Q: The target is an archaeal SRPBCC family protein, with this sequence: MPKVDIKMDIEAPPKTIYDILMNDELESIWNLTVHENINIGEKKWSVKSTVGDLTSTRIEEVENKRITFDIEGSIFKKLGYIMTIKGDITEVCGWGEFDDEKNRSILEKAGDILLRCLKRFSEFIEDGGIPEDFNKKELSVVTP
The starting design is a 69-residue minibinder: MSEAKKIILRILRILLNIIFFFLFHRVVENSNDDDEDETDRIILELFRFHVDIRDFLDEIEEKIDEEEQ

Computed backbone of the complex, before any changes:
Amino acid sequence: MPKVDIKMDIEAPPKTIYDILMNDELESIWNLTVHENINIGEKKWSVKSTVGDLTSTRIEEVENKRITFDIEGSIFKKLGYIMTIKGDITEVCGWGEFDDEKNRSILEKAGDILLRCLKRFSEFIEDGGIPEDFNKKELSVVTP
Amino acid sequence: MSEAKKIILRILRILLNIIFFFLFHRVVENSNDDDEDETDRIILELFRFHVDIRDFLDEIEEKIDEEEQ
């Protein structure tokens, strides 16, 4: 099964990033691609996204290291994050499995947007920000 | 009356997603390797626009819900 990955250096410890990713209720606050997450079971969420409604199930959790989601109703079949410490920063590898290679370029661009959102929010939280003050629409192509 | 307005909003949300997906796909297909920053800028603006319209529709729906109170 084809797999795409994007890497982003985030100026926050793995715990900050992991805790954000484990809290699916926060996702609509930081992720431009997600409008709403509605809990429908243990580790399972109905997600209203820019590409339609999908179901996300968290299937793997390794504290502060990685998280994997099983996806239904999307061109992605699985999504995951791997966090690697690099001194004062964390390298986050956002990866996805999909079944049609024609979608690679779209998925790479969507993944880049997703990781830029995660980076901006993670660094905002690490600097003492609270989620209610975050405006995800302020994302920039060029990081200040 | 409120039910008809909410059905219209649902149709608009579906159309918004279809239009967004079409535009996103077209931008990525037509991108030049030489101008990745401009492509990324356009893609970011599409996501922002989608969020803006979605927020507007949510505001309208909230007003409809208030009228039912």
Where do they meet?

A: The binder's first helix lies against target T50 and I106. Its second runs across target I113, L32 and H35, with acidic residues facing target K109, R116 and K137. All structures and binding effects described here come from prediction rather than laboratory measurement. Each candidate is compared with the working design, the best so far, and every swap is in the binder.

Q: Would F to T at position 47, H to S at 50 and R to Q at 54 strengthen the binder's grip?

A: No, predicted binding stays roughly where it was, so the working design stands. F47 touches target L32, T33, T50 and I113, whereas threonine reaches only L32. S50 merely grazes target T50, and Q54 stays against target H35. New first-helix contacts with target V51 and G52 may offset the losses.

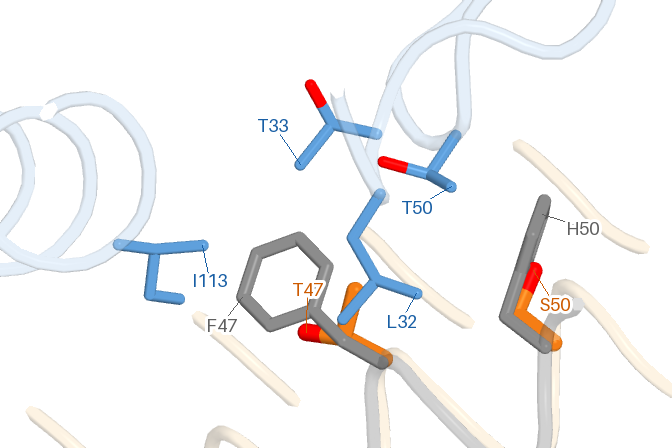
F to T at 47 and H to S at 50 near target L32, T33, T50 and I113, with old side chains gray, new ones orange and target residues blue. Each close-up shows one of several predicted models, with close polar atoms joined by dashes; a bond that most other predictions lack is treated as absent in the text.

Q: True or false: H to L at position 25, F to P at 47 and D to E at 58 would cost the binder some binding.

A: True, much predicted binding is lost, and the candidate is dropped. No reliable complex emerges. Proline is the likeliest culprit, since it disrupts helices and replaces a well-packed ring, but the swaps are not separated.

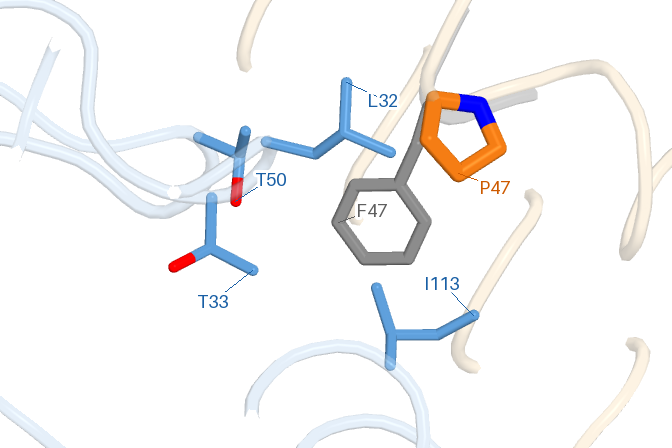
F to P at 47, overlaid on the earlier pose, near target L32, T33, T50 and I113.

Q: Should F to W at position 24, V to F at 28 and L to A at 44 be avoided?

A: As a set, yes: predicted binding drops, and the binder's placement becomes uncertain. Larger rings may crowd the target helix around I106 and K109, while alanine probably cannot replace L44 against target I113 and L139.

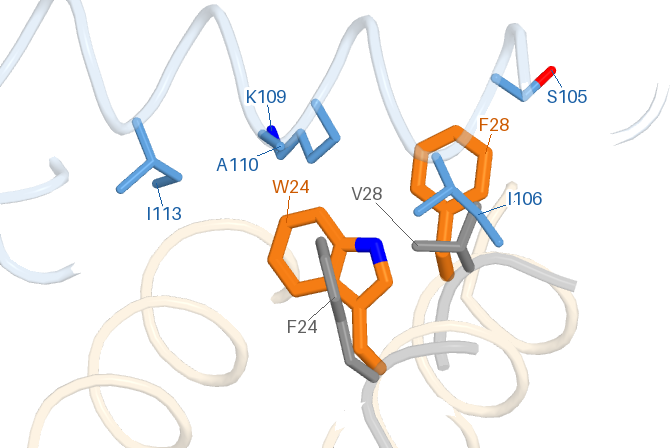
F to W at 24 and V to F at 28 beside target S105, I106, K109, A110 and I113.

Q: How would F to T at position 20 and R to M at 54 change the interaction?

A: They are predicted to strengthen it, making this the working design. Methionine keeps the contact with target H35 without placing a positive charge near target K48. Glutamine also removed that charge without a net gain, so charge relief may be only part of the explanation. T20 gives up F20's contact with target T50, but binder N17 now hydrogen-bonds to the backbone of target S49, and binder F21 reaches target V51.

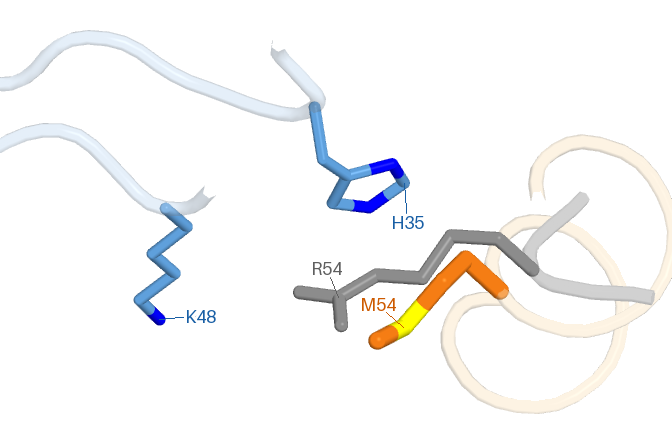
R to M at 54 beside target H35 and K48.

Q: Do L to K at position 44, V to I at 51 and D to G at 58 weaken the interaction?

A: Yes, greatly in the prediction, with no dependable placement, so none is kept. Lysine brings positive charge toward target R116, and glycine both loosens a helix and removes D58's hydrogen bond to target H35. Either could contribute.

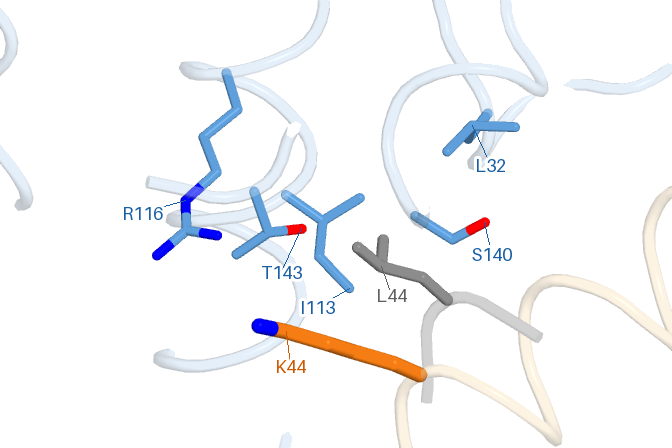
L to K at 44 near target L32, I113, R116 and S140.

Q: Would R to P at position 13, V to A at 28 and R to K at 48 improve the grip?

A: No, the predicted grip is far weaker. A28 touches target I106 instead of S105 and K109. K48 in the binder actually gains hydrogen bonds to the backbone of target K137 and L139. R13 hardly touched the target, so any harm from proline probably comes through distorting the first helix.

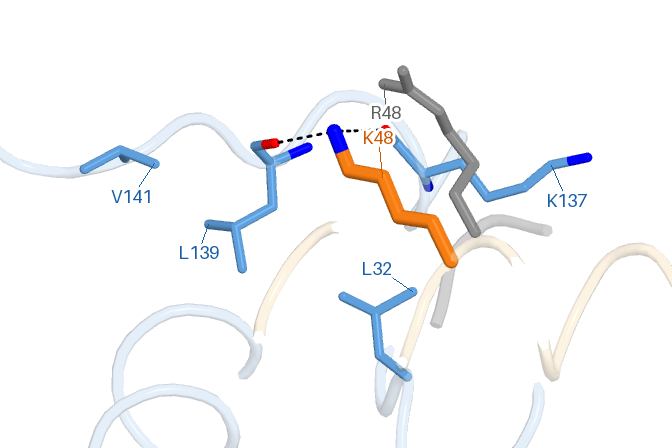
R to K at 48 near target L32, K137, L139 and V141.

Q: True or false: R to S at position 13, I to E at 43 and D to E at 52 would sacrifice some binding.

A: True, the predicted loss is large, and no convincing complex forms. I43 lies against target I113 and K109. Glutamate might suit the lysine's tip, but a charge against isoleucine is plausibly costly.

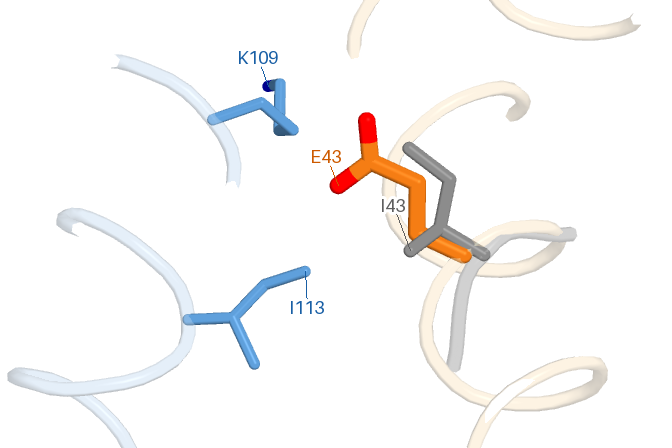
I to E at 43, overlaid on the earlier pose, beside target K109 and I113.

Q: Should H to N at position 25, F to T at 47 and D to E at 52 be avoided?

A: Together, yes, since predicted binding falls. N25 still touches target I106, and E52 keeps the salt bridge to target K137. T47 again retains only target L32, and this time binder N17 loses its hold on target S49 and T50. The smaller side chain may be tolerable only when other contacts compensate.

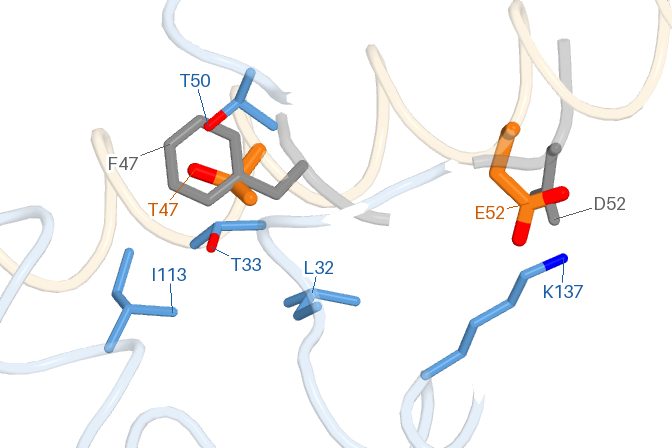
F to T at 47 and D to E at 52 near target L32, T33, T50, I113 and K137.

Q: What would R to L at position 13, I to V at 43 and D to T at 58 do to the interaction?

A: They would weaken it sharply, according to the prediction, which finds no trustworthy arrangement. Valine has less reach toward target K109 and I113, and D58's hydrogen bond to target H35 is at risk. Neither can be singled out.

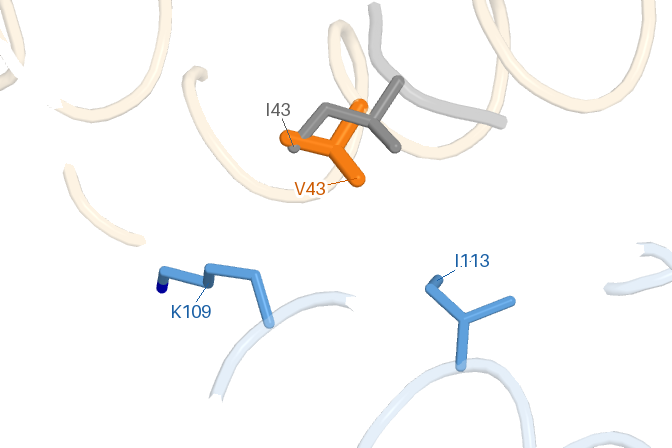
I to V at 43 beside target K109 and I113.

Q: Do F to D at position 21 and I to V at 43 weaken the interaction?

A: Yes, predicted binding falls a long way, and the binder has no settled position. F21 covers target V51, I75 and I106. Aspartate would put a charge on that greasy patch, which seems more damaging than trimming I43.

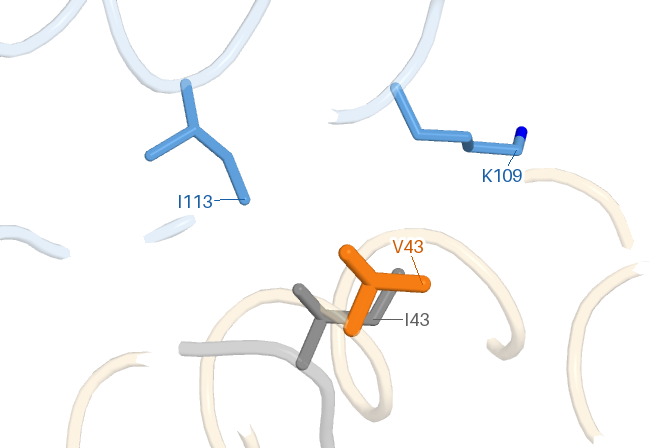
I to V at 43 next to target K109 and I113.

Q: Would H to Y at position 50, V to L at 51 and D to E at 55 strengthen the binder's hold?

A: Yes, predicted binding strengthens, and all three enter the working design. H50 touched only target T50; tyrosine adds target H35 and S49, with a hydrogen bond to the S49 backbone. L51 trades target K136 for L32 and H35 while keeping K137. E55 forms a salt bridge with target K137, which D55 lacked in the previous working design. Longer reach may help at each position, though the credit is shared.

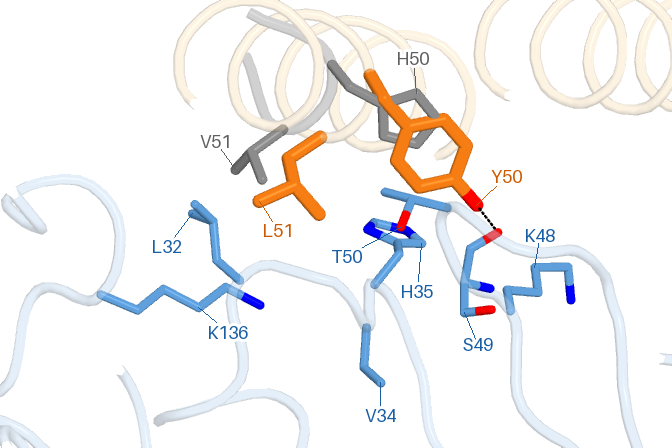
V to L at 51 and H to Y at 50 near target L32, H35, S49 and T50.

Q: True or false: F to L at position 21, D to P at 40 and E to D at 55 would cost some binding.

A: True, predicted binding is far poorer. P40 loses D40's salt bridges to target K109 and R116, and may bend the second helix. L21 touches target V51 instead of I75 and I106. D55 keeps the bridge to target K137, making it the least likely cause.

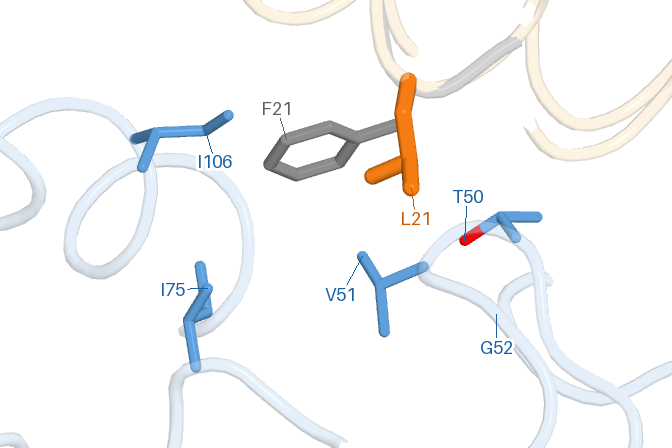
F to L at 21 near target T50, V51, I75 and I106.

Q: Should I to L at position 43, F to I at 47 and E to S at 55 be avoided?

A: In combination, yes, as predicted binding declines. L43 loses target I113, and S55 cannot form the salt bridge with target K137. I47 retains all of phenylalanine's partners, so the contacts point more toward the other two swaps.

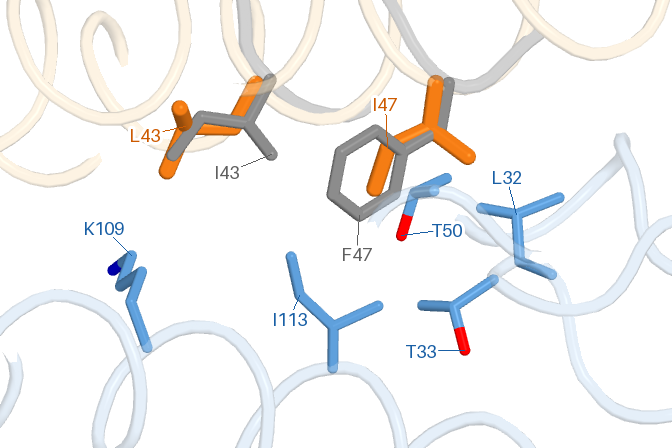
F to I at 47 and I to L at 43 near target L32, T33, T50, K109 and I113.

Q: How would E to D at position 36, D to T at 52 and E to I at 55 affect the interaction?

A: They are expected to weaken it severely, leaving no reliable complex. Both acids paired with target K137 disappear, and the shorter D36 may struggle to reach target K109. Lost charge pairing is a reasonable explanation.

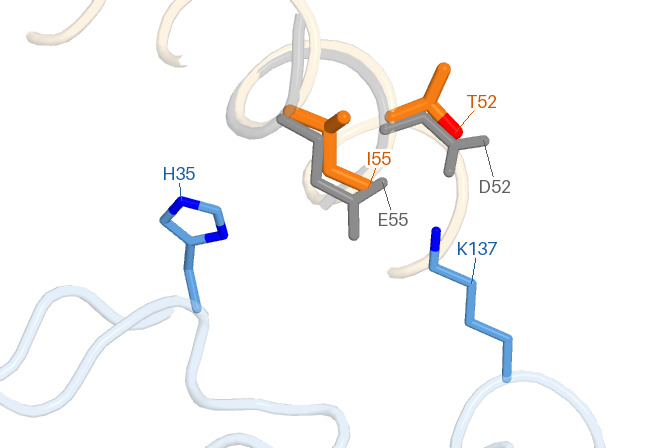
E to I at 55 and D to T at 52, overlaid on the earlier pose, near target H35 and K137.

Q: Do F to V at position 24, V to A at 28 and Y to E at 50 weaken the interaction?

A: Yes, by a wide margin in the prediction. V24 keeps target I106 but loses K109 and A110, and A28 also loses target K109. E50 hydrogen-bonds to target H35 but gives up S49 and T50. The smaller side chains appear to leave both areas underfilled.

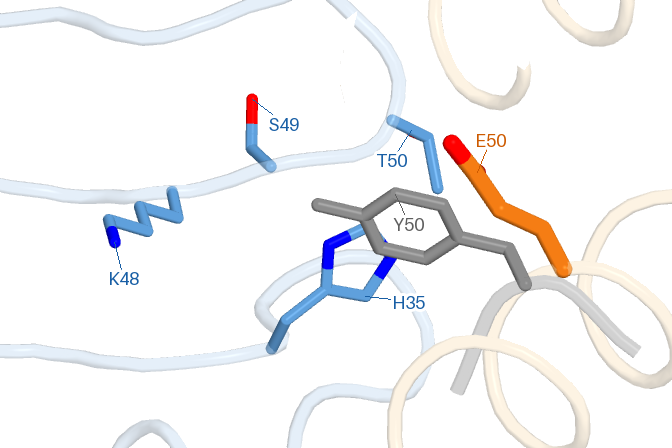
Y to E at 50 near target H35, K48, S49 and T50.

Q: Would N to R at position 17, F to R at 47 and Y to L at 50 tighten the grip?

A: No, the predicted grip is much weaker, and the placement is unreliable. R47 would bring charge against target L32 and I113. The other swaps replace both side chains that hydrogen-bond to the backbone of target S49.

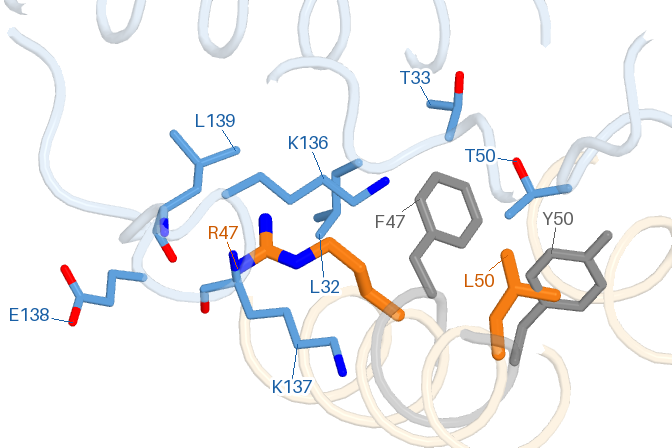
F to R at 47 and Y to L at 50, overlaid on the earlier pose, near target L32, T33, T50 and K137.

Q: True or false: V to Y at position 28, I to Q at 43 and R to W at 48 would give up some binding.

A: True, predicted binding drops steeply, with no credible complex. Tyrosine may be too bulky against target S105 and I106, and glutamine too polar for target I113. Tryptophan probably cannot reproduce R48's hydrogen bonds to the backbone of target K137 and L139.

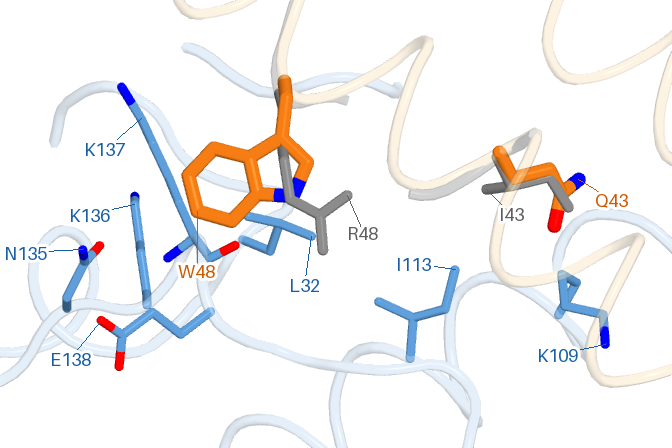
R to W at 48 and I to Q at 43, overlaid on the earlier pose, near target K109, I113 and K137.

Q: Should N to T at position 17, H to V at 25 and L to I at 44 be avoided?

A: No, they boost predicted binding and join the working design. I44 trades target I113 and S140 for L32 and V141, keeping L139. V25 offers target I106 a nonpolar partner in place of histidine. T17 exchanges the hydrogen bond to target S49 for contact with G52, and binder T20 now touches target T50. Better hydrophobic fit is a plausible shared cause.

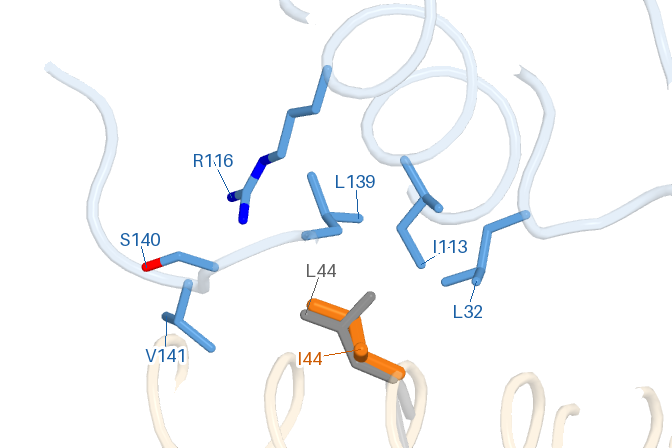
L to I at 44 near target L32, I113, L139, S140 and V141.

Q: How would R to Y at position 13, I to K at 14 and I to V at 43 change the interaction?

A: They likely wouldn't: predicted binding is about the same, and the working design stays. Y13 only brushes target K48, and K14 makes no lasting contact. V43 loses target K109 but keeps I113. That suggests the earlier losses involving this valine owed more to its companion swaps or surroundings.

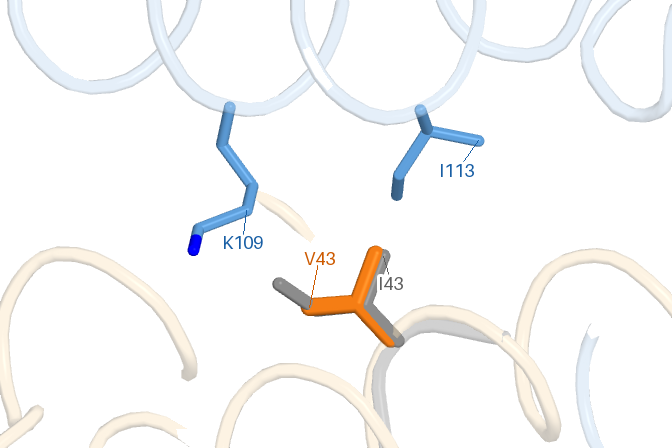
I to V at 43 by target K109 and I113.

Q: Which design comes out best?

A: The one carrying T17, T20, V25, I44, Y50, L51, M54 and E55. It is predicted to bind far better than the start, with a confidently modelled interface. Its sequence is: MSEAKKIILRILRILLTIITFFLFVRVVENSNDDDEDETDRIIIELFRFYLDIMEFLDEIEEKIDEEEQ

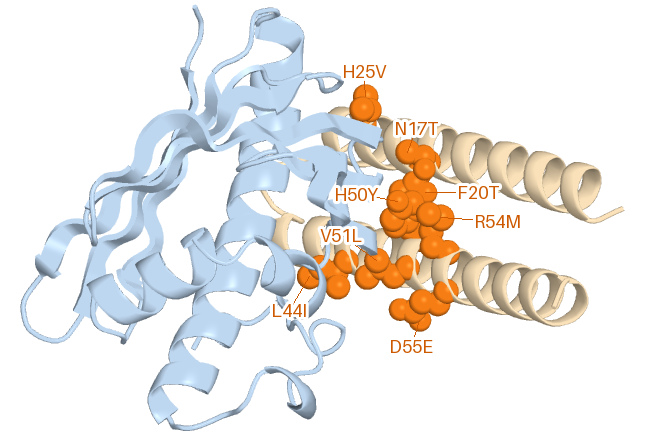
The final complex, with the target pale blue, the binder pale orange and the changed side chains as orange spheres.

Q: What does this target want from a binder?

A: The predictions favor a hydrophobic middle with charge pairs around it, although the swaps come in groups, so individual preferences are inferences. On the binder's first helix, they favor phenylalanines at 21 and 24 over the patch formed by target V51, I75 and I106, and compact valines at 25 and 28 against I106. On the second, they favor isoleucine or valine at 43, isoleucine at 44, phenylalanine at 47 and leucine at 51, covering target I113, L139 and L32. Tyrosine at 50 and methionine at 54 suit the area around target H35.

Binder acids at 36 and 40 pair with target K109, the latter also with R116, and those at 52 and 55 pair with target K137. Binder R48 hydrogen-bonds to that loop's backbone, and D58 to target H35. The predictions argue against prolines in the helices, charges at 21, 43, 44 or 47, rings or alanine at 28, and removing the acids that meet the target's lysines.